# Designing a Three-Helix Minibinder Against an Hsp90-Activator-Like Domain

## The chemical problem

The target is an Activator of Hsp90 ATPase homologue 1/2-like C-terminal domain-containing protein from Gemmobacter. The site is a patchwork. One helix offers a run of small residues, Ala139, Gly143, Ser144, Ala146 and Ala147, and ends in a charged pair, Asp150 and Arg151. Around it lie greasy spots (Phe8, Phe71, Pro75, Ile101) and further charges (Asp49, Glu73, Arg108). A binder must therefore fit closely where the surface is small, cover the greasy spots, and answer charge with charge.

The binder is a minibinder of three helices. In the starting design, helix 1 runs beside target residues Ser144 to Arg151, helix 2 lies near Thr135, Ala139 and Asn142, and helix 3 reaches toward Gly74, Pro75 and Ile101. Every structure discussed here is a prediction and every verdict on binding is computed from such predictions; nothing has been measured in the laboratory.

Target sequence: MDPDPSPFHLAKTGDRSVTVTMGFASPGQRLLRAHIDPDILPRWLGTPDLSLSVGHVDPRPGGRFDIEARFPEGPRSVASGQFVDLAETRIRLEARLDTGIFAGIAPRPVQITLEIEAEAHGTRLTLSLRFADRTTRDAALNGSLAATLDRAYSRLDALLQD

Starting design, the first template: SDDDDEVILTPKEHIALQDQAKAGSKAAAERLYSINKKNVKNLKRDAGPDNPAVVAFAQAVEFEYKFYMKFVKAAEAQ

The predicted pose of the binder on its target:
Amino acid sequence: MDPDPSPFHLAKTGDRSVTVTMGFASPGQRLLRAHIDPDILPRWLGTPDLSLSVGHVDPRPGGRFDIEARFPEGPRSVASGQFVDLAETRIRLEARLDTGIFAGIAPRPVQITLEIEAEAHGTRLTLSLRFADRTTRDAALNGSLAATLDRAYSRLDALLQD
Amino acid sequence: SDDDDEVILTPKEHIALQDQAKAGSKAAAERLYSINKKNVKNLKRDAGPDNPAVVAFAQAVEFEYKFYMKFVKAAEAQ
Repeated sequence: MDPDPSPFHLAKTGDRSVTVTMGFASPGQRLLRAHIDPDILPRWLGTPDLSLSVGHVDPRPGGRFDIEARFPEGPRSVASGQFVDLAETRIRLEARLDTGIFAGIAPRPVQITLEIEAEAHGTRLTLSLRFADRTTRDAALNGSLAATLDRAYSRLDALLQD
Repeated sequence: SDDDDEVILTPKEHIALQDQAKAGSKAAAERLYSINKKNVKNLKRDAGPDNPAVVAFAQAVEFEYKFYMKFVKAAEAQ
């Protein structure tokens, strides 16, 4: 029995977390790779208005990453941190998130867990963000985090279908 | 509680307003700003005006408004 496709869904979970779920047509390994490949990341995280540059991605426990985004004439935005765990169906990392015009929304590290699960017609992605405290989680949600992730994952789904 | 009700857009509603503002809609840009300012007010009350997350969010709200208003002003100049 195939359930209905899972559109982008985001909810508060726990005291200081946010969880995203979405169904992708792509095989899970392509989906995971798209989150760590410096040649693929800019194609779905970036937009026409926001150039994205990957400085470094070392996808191993303790490896670091650095992703820069920049508006024309606008502030520089950086997401950086380190990988904690990488497994066949899971990537776990710790990051400071600076989402462009929302610089500093997560001044303390955000713990991010990305998991995949095979479905009959593709892959289900679960992305969990655990913020340092409730206030930081709420500030991120009151800004454009949800819209930004929805746009990015929609682009990724389209990208991986071709 | 009524005066300080939090306003939360769904992702699709938020995307729609952002797209409208980039297309030059002043009403959409002002709606986003109004919602964000109410959320700043509520976060300041609940967590304090000096909380780093609140300060960062407040700054982002002002930059976002300036960003969308560039498109609005460009459309008005046509």

## P11T

The first swap replaces Pro11, in helix 1 of the binder. Pro11 packs against the target's Phe8, Ala146 and Asp150. The design with Thr11 is favored by the calculation and becomes the template. Thr11 keeps Ala146 and Asp150 but gives up Phe8, while the binder's Gln18 gains a hydrogen bond to Ser144. A plausible reading is that a small side chain with a hydroxyl group suits a surface that is part alanine, part acid.

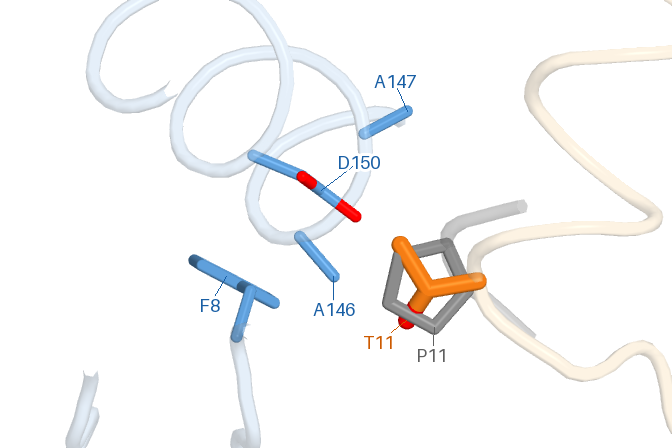
Close-up of P11T, with the old side chain in gray, the new one in orange, and target residues Phe8, Ala146, Ala147 and Asp150 in blue. Dashes in these pictures mark polar contacts in a single prediction; a bond that most other predictions lack is treated as absent in the text.

## F71I

Near the end of helix 3, the binder's own Phe71 (not to be confused with the target's Phe71) makes only light contact with the target's Asp49. The swap puts isoleucine there. This design is strongly disfavored by the calculation, and the template stands. Ile71 has no lasting contact with the target, and the neighboring Phe67 loses its packing on Asp49. Isoleucine is smaller and has no aromatic ring, which may matter, but these lost contacts look too modest to explain so large a drop.

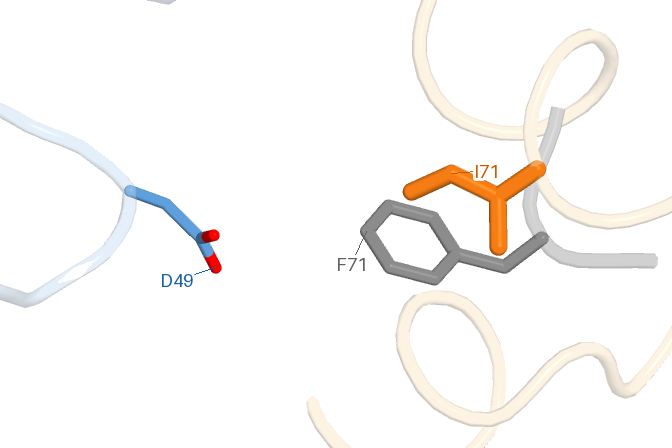
Close-up of F71I, with target residue Asp49.

## Q18E with F63L

Two swaps arrive together. In helix 1, Gln18 hydrogen-bonds to the target's Ser144 and Arg151; in helix 3, Phe63 packs on the target's Phe71 and Ile101. They become glutamate and leucine. The pair ranks lower than the template, which is kept. Glu18 forms a salt bridge with Arg151 but no longer reaches Ser144, and Leu63 holds no steady contact. The loss of an aromatic side chain from a greasy spot may contribute, though the two effects cannot be separated here.

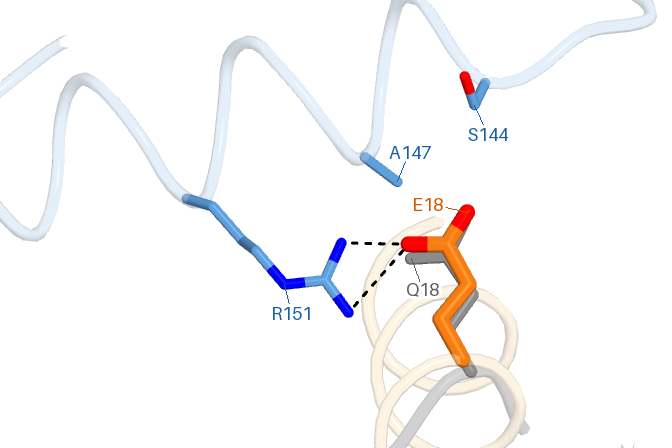
Close-up of Q18E, with target residues Ser144, Ala147 and Arg151.

## N39R

Asn39, in helix 2, packs on the target's Asn142. The swap to arginine exchanges a short, neutral side chain for a long, positively charged one. The design is predicted to bind far worse, so Asn39 stays. With Arg39 the prediction does not settle on a trustworthy complex, and there are no new contacts to interpret. Arginine's bulk may be hard to fit where the two surfaces lie close together, but that is only an inference.

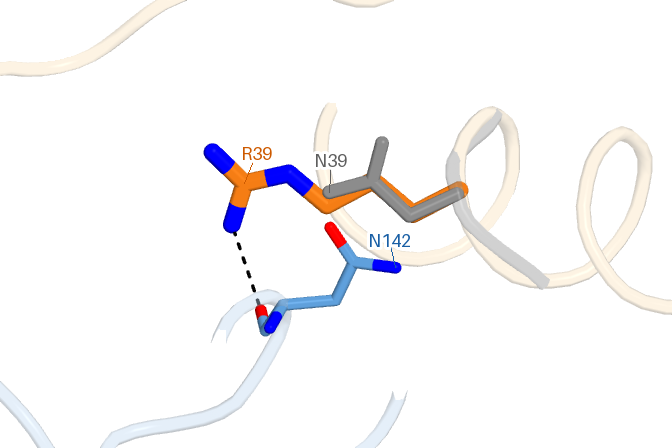
Close-up of N39R, with target residue Asn142.

## I15L

Ile15 sits in the middle of the helix 1 contact. It packs on the target's Ala147, Asp150 and Arg151, and its backbone hydrogen-bonds to Arg151. Leucine has the same number of atoms and is just as greasy, differing only in where the chain branches. Even so, the design ranks far lower and is not carried forward. The modelled complex loses its definition altogether. Since size and polarity barely change, shape is the remaining suspect, and no contacts survive to test the idea.

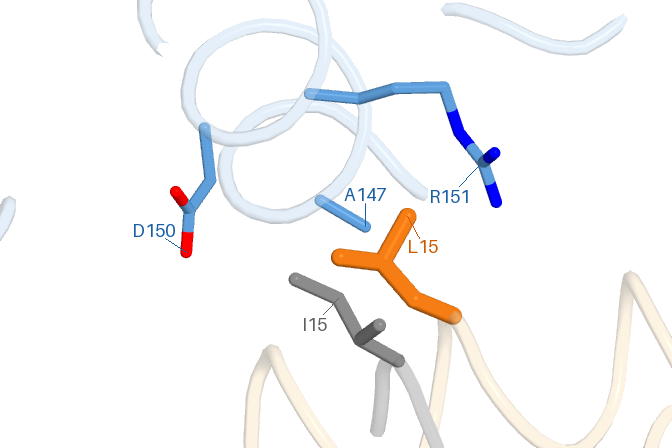
Close-up of I15L, with target residues Ala147, Asp150 and Arg151.

## D19E with V54F and F67W

This design combines three swaps. Asp19, in helix 1, forms a salt bridge with the target's Arg151 and becomes glutamate. In helix 3, Val54 lightly touches Thr135 and becomes phenylalanine, while Phe67 packs on Asp49 and becomes tryptophan. The calculation disfavors the trio heavily, and the template is unchanged. No reliable binding pose emerges. D19E preserves the charge, whereas the other two swaps add bulk, so crowding is a possible cause; which swap is responsible remains open.

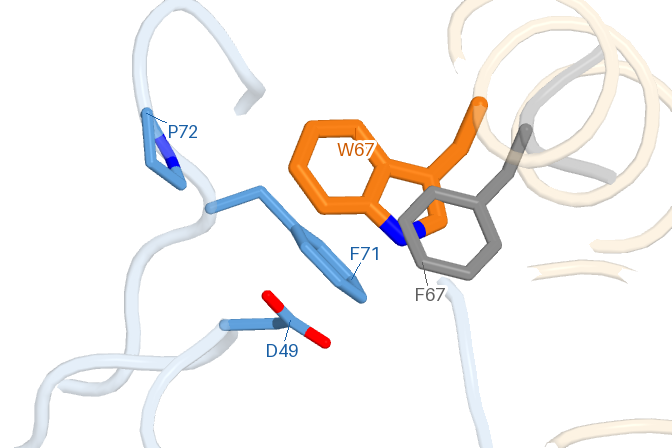
Close-up of F67W, with target residues Asp49, Phe71 and Pro72.

## N51P with F63Y

Asn51, in the loop between helices 2 and 3, just grazes the target's Thr135, and Phe63 packs on the target's Phe71 and Ile101. They change to proline and tyrosine. The result is predicted to bind much worse, and neither swap is kept. Tyr63 still packs on Phe71 and adds Gly74 and Pro75, but loses Ile101. Pro51 has no steady contact, Gln18 loses its bond to Ser144, and Ala53 no longer packs on Thr135. Proline's rigidity may disturb the loop, though the pair leaves this unproven.

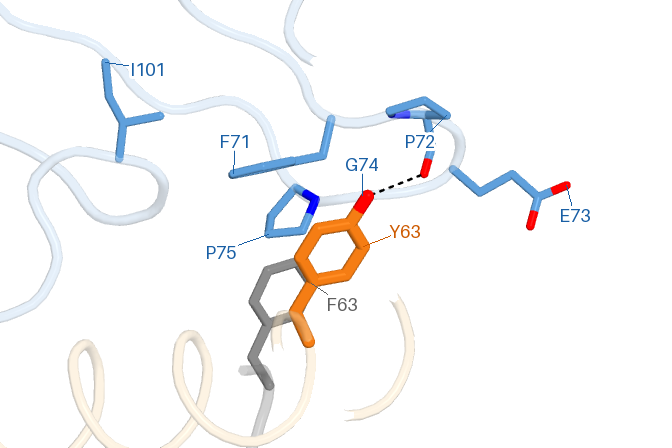
Close-up of F63Y, with target residues Phe71, Pro72, Glu73, Gly74, Pro75 and Ile101.

## I15Q

Position 15 changes again, this time from greasy isoleucine to polar glutamine. Ile15 still packs on Ala147, Asp150 and Arg151 in the template, with its backbone bonded to Arg151. The glutamine design ranks lower, and Ile15 remains. Yet Gln15 keeps all of that packing and the backbone bond, and its side chain adds hydrogen bonds to Asp150 and to the backbone of Ala147. The contact list thus points the other way and does not explain the verdict.

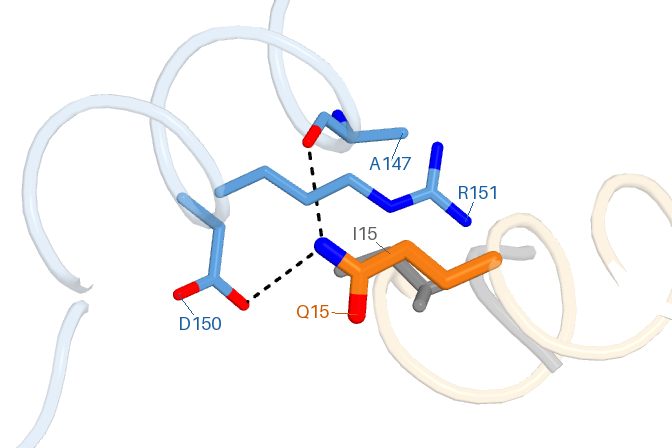
Close-up of I15Q, with target residues Ala147, Asp150 and Arg151.

## A47I with F71E

Ala47, in helix 2, packs on the target's Thr135, and the binder's Phe71 lightly touches Asp49. The swaps are to isoleucine and glutamate. Together they are strongly disfavored by the calculation, and the template holds. The predicted complex is too uncertain to read. One position gains bulk and the other trades an aromatic ring for a negative charge close to an acidic target residue. Either could do harm, and nothing here tells them apart.

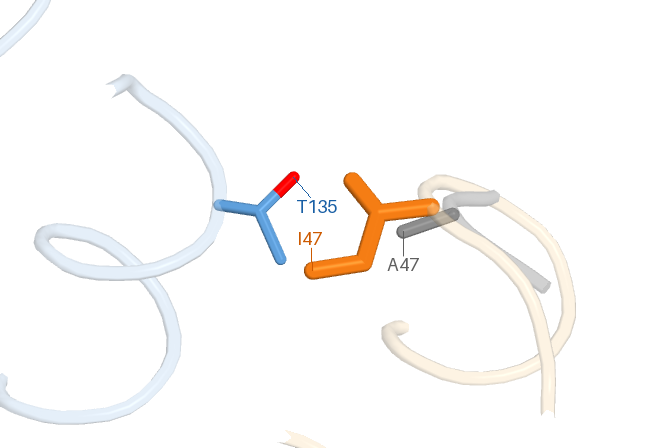
Close-up of A47I, with the variant laid onto the earlier design's pose and target residue Thr135 shown.

## A47V with F71K

The same two positions change once more. Ala47, packed on Thr135, becomes valine, a smaller step up in size than isoleucine, and the binder's Phe71, beside Asp49, becomes lysine, whose charge is opposite to that of Asp49. This design also ranks far below the template and is set aside. Again no dependable pose results. An attractive charge at position 71 does not rescue the pair, which hints that the missing aromatic ring matters more than the sign of the charge, though the change at Ala47 clouds the comparison.

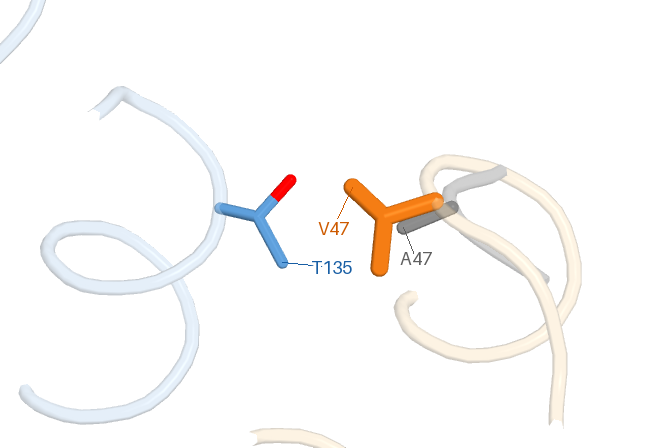
Close-up of A47V, with the variant laid onto the earlier design's pose and target residue Thr135 shown.

## H14Y with K37Q and N51D

Three swaps come together. His14, in helix 1, packs on the target's Ser144 and becomes tyrosine. Lys37, in helix 2, has no steady contact and becomes glutamine. Asn51, in the loop, grazes Thr135 and becomes aspartate. The trio is predicted to bind better, and all three swaps enter the template. Tyr14 packs on Gly143 as well as Ser144, and Asp51 forms a salt bridge with Arg108, a natural match of opposite charges.

The pose also shifts. Asn39 leaves Asn142 to pack on Ala139 and hydrogen-bond to its backbone. Leu43 gains Thr135, Ala47 loses it, and Gln18 lets go of Ser144. The gain belongs to the set, since no single swap is isolated.

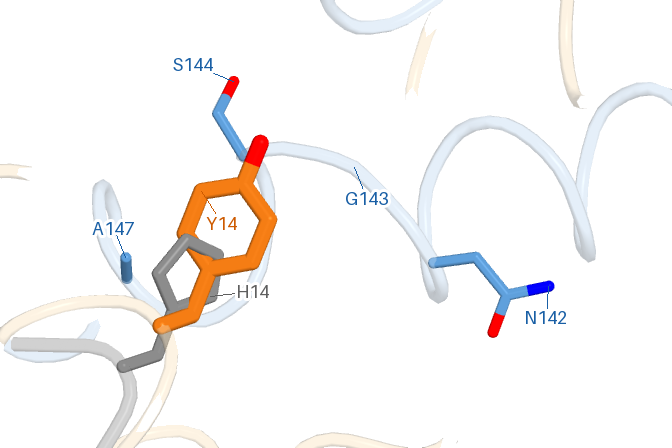
Close-up of H14Y, with target residues Asn142, Gly143, Ser144 and Ala147.

## Q18E

Here the swap at Gln18 stands alone. In the new template Gln18 hydrogen-bonds only to the target's Arg151. The glutamate design is disfavored by the calculation, so glutamine stays. Glu18 does form a salt bridge with Arg151, which on paper looks like an upgrade. But Asp19 already pairs with that same arginine, so a second acid may add unwanted negative charge for little return. That is an inference; the contacts alone would not predict the drop.

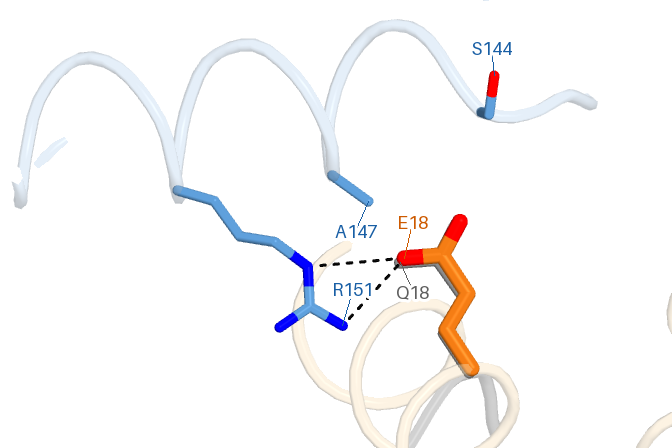
Close-up of Q18E in the newer template, with target residues Ser144, Ala147 and Arg151.

## I8K with Q18E and F63L

Ile8, in the loop before helix 1, has no steady contact and becomes lysine. Gln18, bonded to Arg151, becomes glutamate. Phe63, now packed on the target's Phe71, Gly74 and Pro75, becomes leucine. The combination ranks lower, and the template is unchanged. Lys8 stays free of the target, Glu18 pairs with Arg151, and Leu63 only brushes Pro75 and Gly100.

The pose moves too: Lys12 gains a salt bridge with Asp150, Asn39 returns to Asn142 and Ala47 to Thr135, while the contacts of Asn39 with Ala139 and of Leu43 with Thr135 disappear. Q18E ranks lower by itself, so it may account for part of the result; the smaller side chain at 63 may add to it.

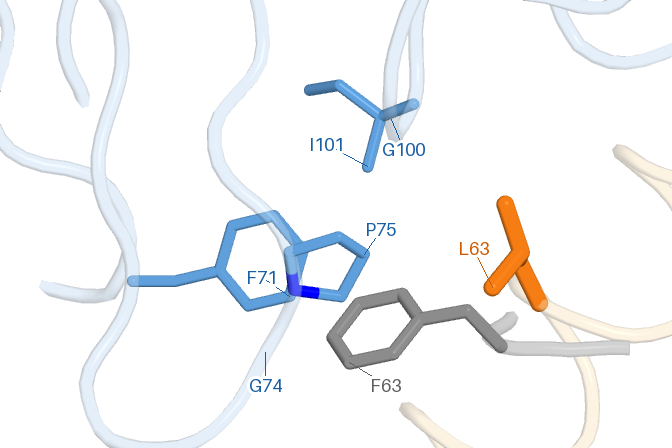
Close-up of F63L, with target residues Phe71, Gly74, Pro75, Gly100 and Ile101.

## V54I with F67W

Both swaps lie in helix 3. Val54 has no steady contact and becomes isoleucine; Phe67 packs on the target's Asp49 and Phe71 and becomes tryptophan. The pair ranks higher than the template and replaces it. Ile54 lightly touches Arg108, Trp67 packs on the same two residues as before, and Ala53 loses its contact with Arg108. A larger aromatic surface beside the target's Phe71 is a reasonable explanation, but the contacts hardly change and the credit is shared.

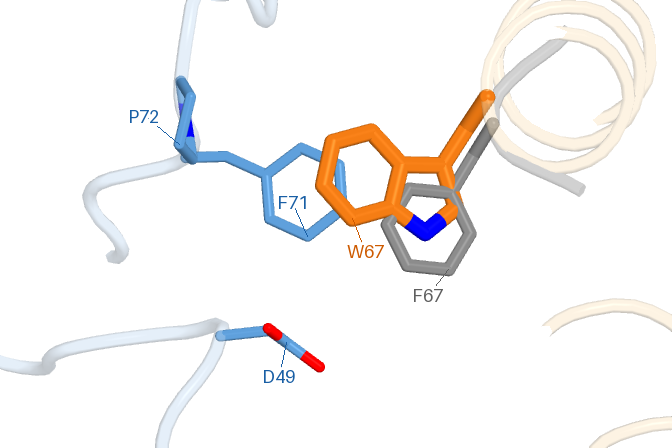
Close-up of F67W in the newer template, with target residues Asp49, Phe71 and Pro72.

## Q18E with D51N and A56V

Gln18 hydrogen-bonds to Arg151, Asp51 holds its salt bridge with Arg108, and Ala56, in helix 3, lightly touches Asp98 and Ala103. They become glutamate, asparagine and valine. The design is predicted to bind far worse, and the template stays put. Glu18 pairs with Arg151, Val56 packs on Ala103, and Trp67 gains the target's Pro72. Against that, Asn51 merely grazes Thr135, and Phe57 loses Pro107. Losing the charge pair at Arg108 may hurt, but the three swaps cannot be untangled.

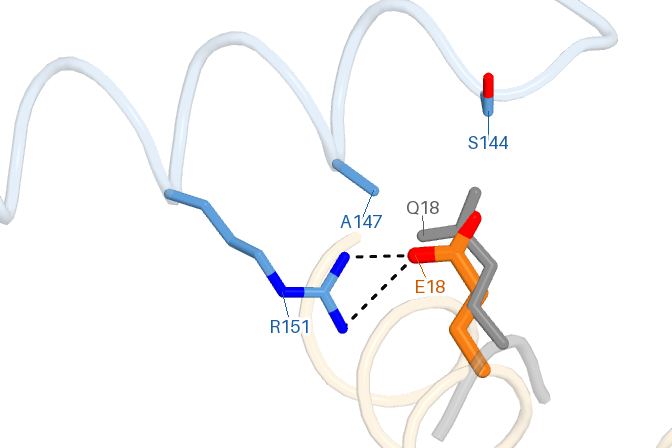
Close-up of Q18E in the template carrying Trp67, with target residues Ser144, Ala147 and Arg151.

## D19E

Asp19 forms a salt bridge with the target's Arg151. Glutamate carries the same charge on a side chain one carbon longer. The calculation puts this design level with the template, so Asp19 is retained. Glu19 makes the same salt bridge, which fits the verdict: the charge is what the two residues share, and the added length appears to change little.

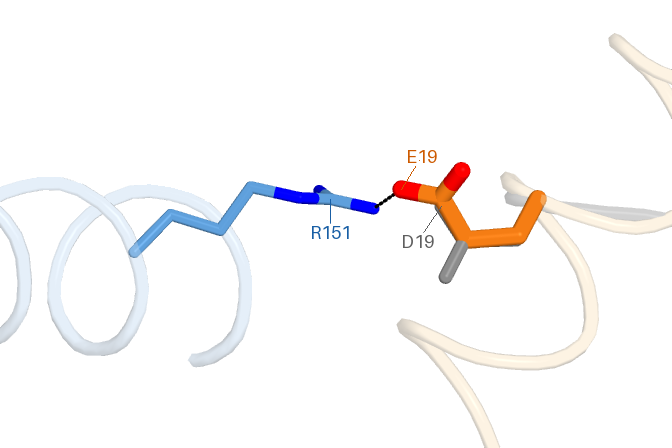
Close-up of D19E, with target residue Arg151.

## I15Q with D19E

Glutamine returns at position 15, now alongside D19E. Ile15 packs on Ala147, Asp150 and Arg151 with its backbone bonded to Arg151, and Asp19 pairs with Arg151. The double swap is neither favored nor disfavored, and the template is kept. Gln15 packs on Ala147 and Arg151, hydrogen-bonds to Asp150 and to the backbone of Ala147, and preserves the backbone bond; Glu19 keeps its salt bridge. In this setting the new polar bonds may offset the lost greasy contact, a balance not seen when glutamine was placed in the earlier template.

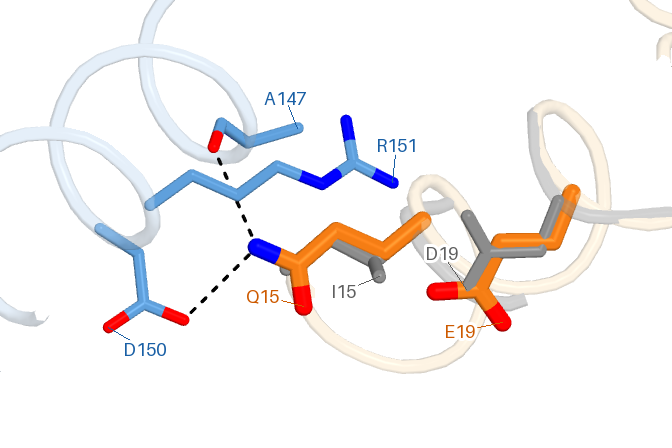
Close-up of I15Q and D19E, with target residues Ala147, Asp150 and Arg151.

## I15W

The last swap puts tryptophan, a much larger aromatic, in place of Ile15 and its contacts with Ala147, Asp150 and Arg151. The design ranks lower, and Ile15 is kept. Trp15 holds Asp150, Arg151 and the backbone bond but drops Ala147. Nearby, Val7 gains Leu141 and Tyr14 gains Ala147. The bulky ring is probably too large to sit snugly against a small alanine, and the neighbors' new contacts do not make up the difference.

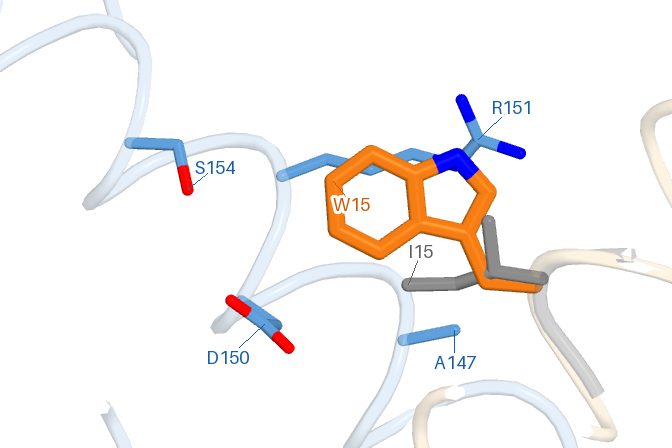
Close-up of I15W, with target residues Ala147, Asp150, Arg151 and Ser154.

## The final design

The best design overall is the template reached with V54I and F67W. It carries P11T, H14Y, K37Q, N51D, V54I and F67W, and the calculation ranks it far above the starting design, with a confidently predicted interface.

Final design: SDDDDEVILTTKEYIALQDQAKAGSKAAAERLYSINQKNVKNLKRDAGPDDPAIVAFAQAVEFEYKWYMKFVKAAEAQ

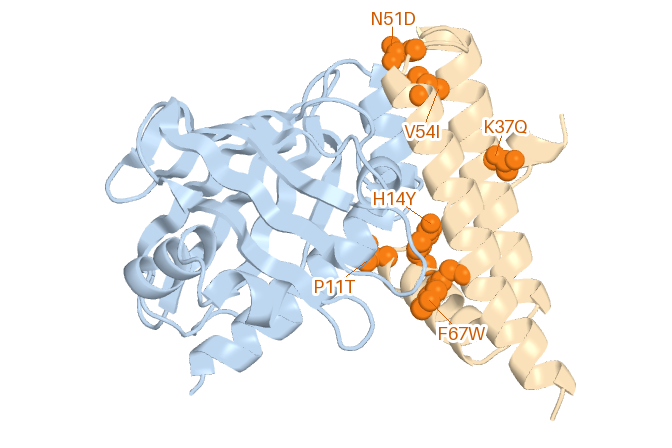
The whole final complex, with the target in pale blue, the binder in pale orange, and the side chains that differ from the start as orange spheres.

## What this target wants from a binder

Along the target's small-residue helix, the predictions favor close fit over bulk. Position 11 prefers threonine to proline. Position 15 is best left as isoleucine: leucine and tryptophan both rank lower, while glutamine ranks lower in one template and level, alongside D19E, in another. Position 39 wants a short polar side chain such as asparagine, not arginine. Tyrosine at 14 belongs to a favored trio, so its own share is unknown.

Charge needs placing with care. An acid at position 19 answers Arg151, and aspartate and glutamate serve equally well in the final template. Adding a second acid at 18 is disfavored alone and in every combination tried, so neutral glutamine is the better neighbor. Aspartate at 51 pairs with Arg108 and is probably worth keeping, though it was never tested alone. Lys22 and Lys70 face Asp49 and Glu73 in the final model; neither was varied, so their value is assumed from charge.

Helix 3 should present aromatic side chains. Phenylalanine at 71 is the clearest case, since isoleucine alone causes a large predicted loss. Phenylalanine at 63 covers the target's Phe71, Gly74, Pro75 and Ile101, and each design that replaces it ranks lower, always with other swaps present. Tryptophan at 67 is favored with V54I but fails in an earlier trio, so it depends on its company. Larger residues at 47 and 56 appear only in disfavored combinations, which is reason for caution there but not proof.

The broadest lesson is that a longer contact list does not guarantee a better prediction: Q18E gains a salt bridge and I15Q gains hydrogen bonds, yet each ranks lower when made alone.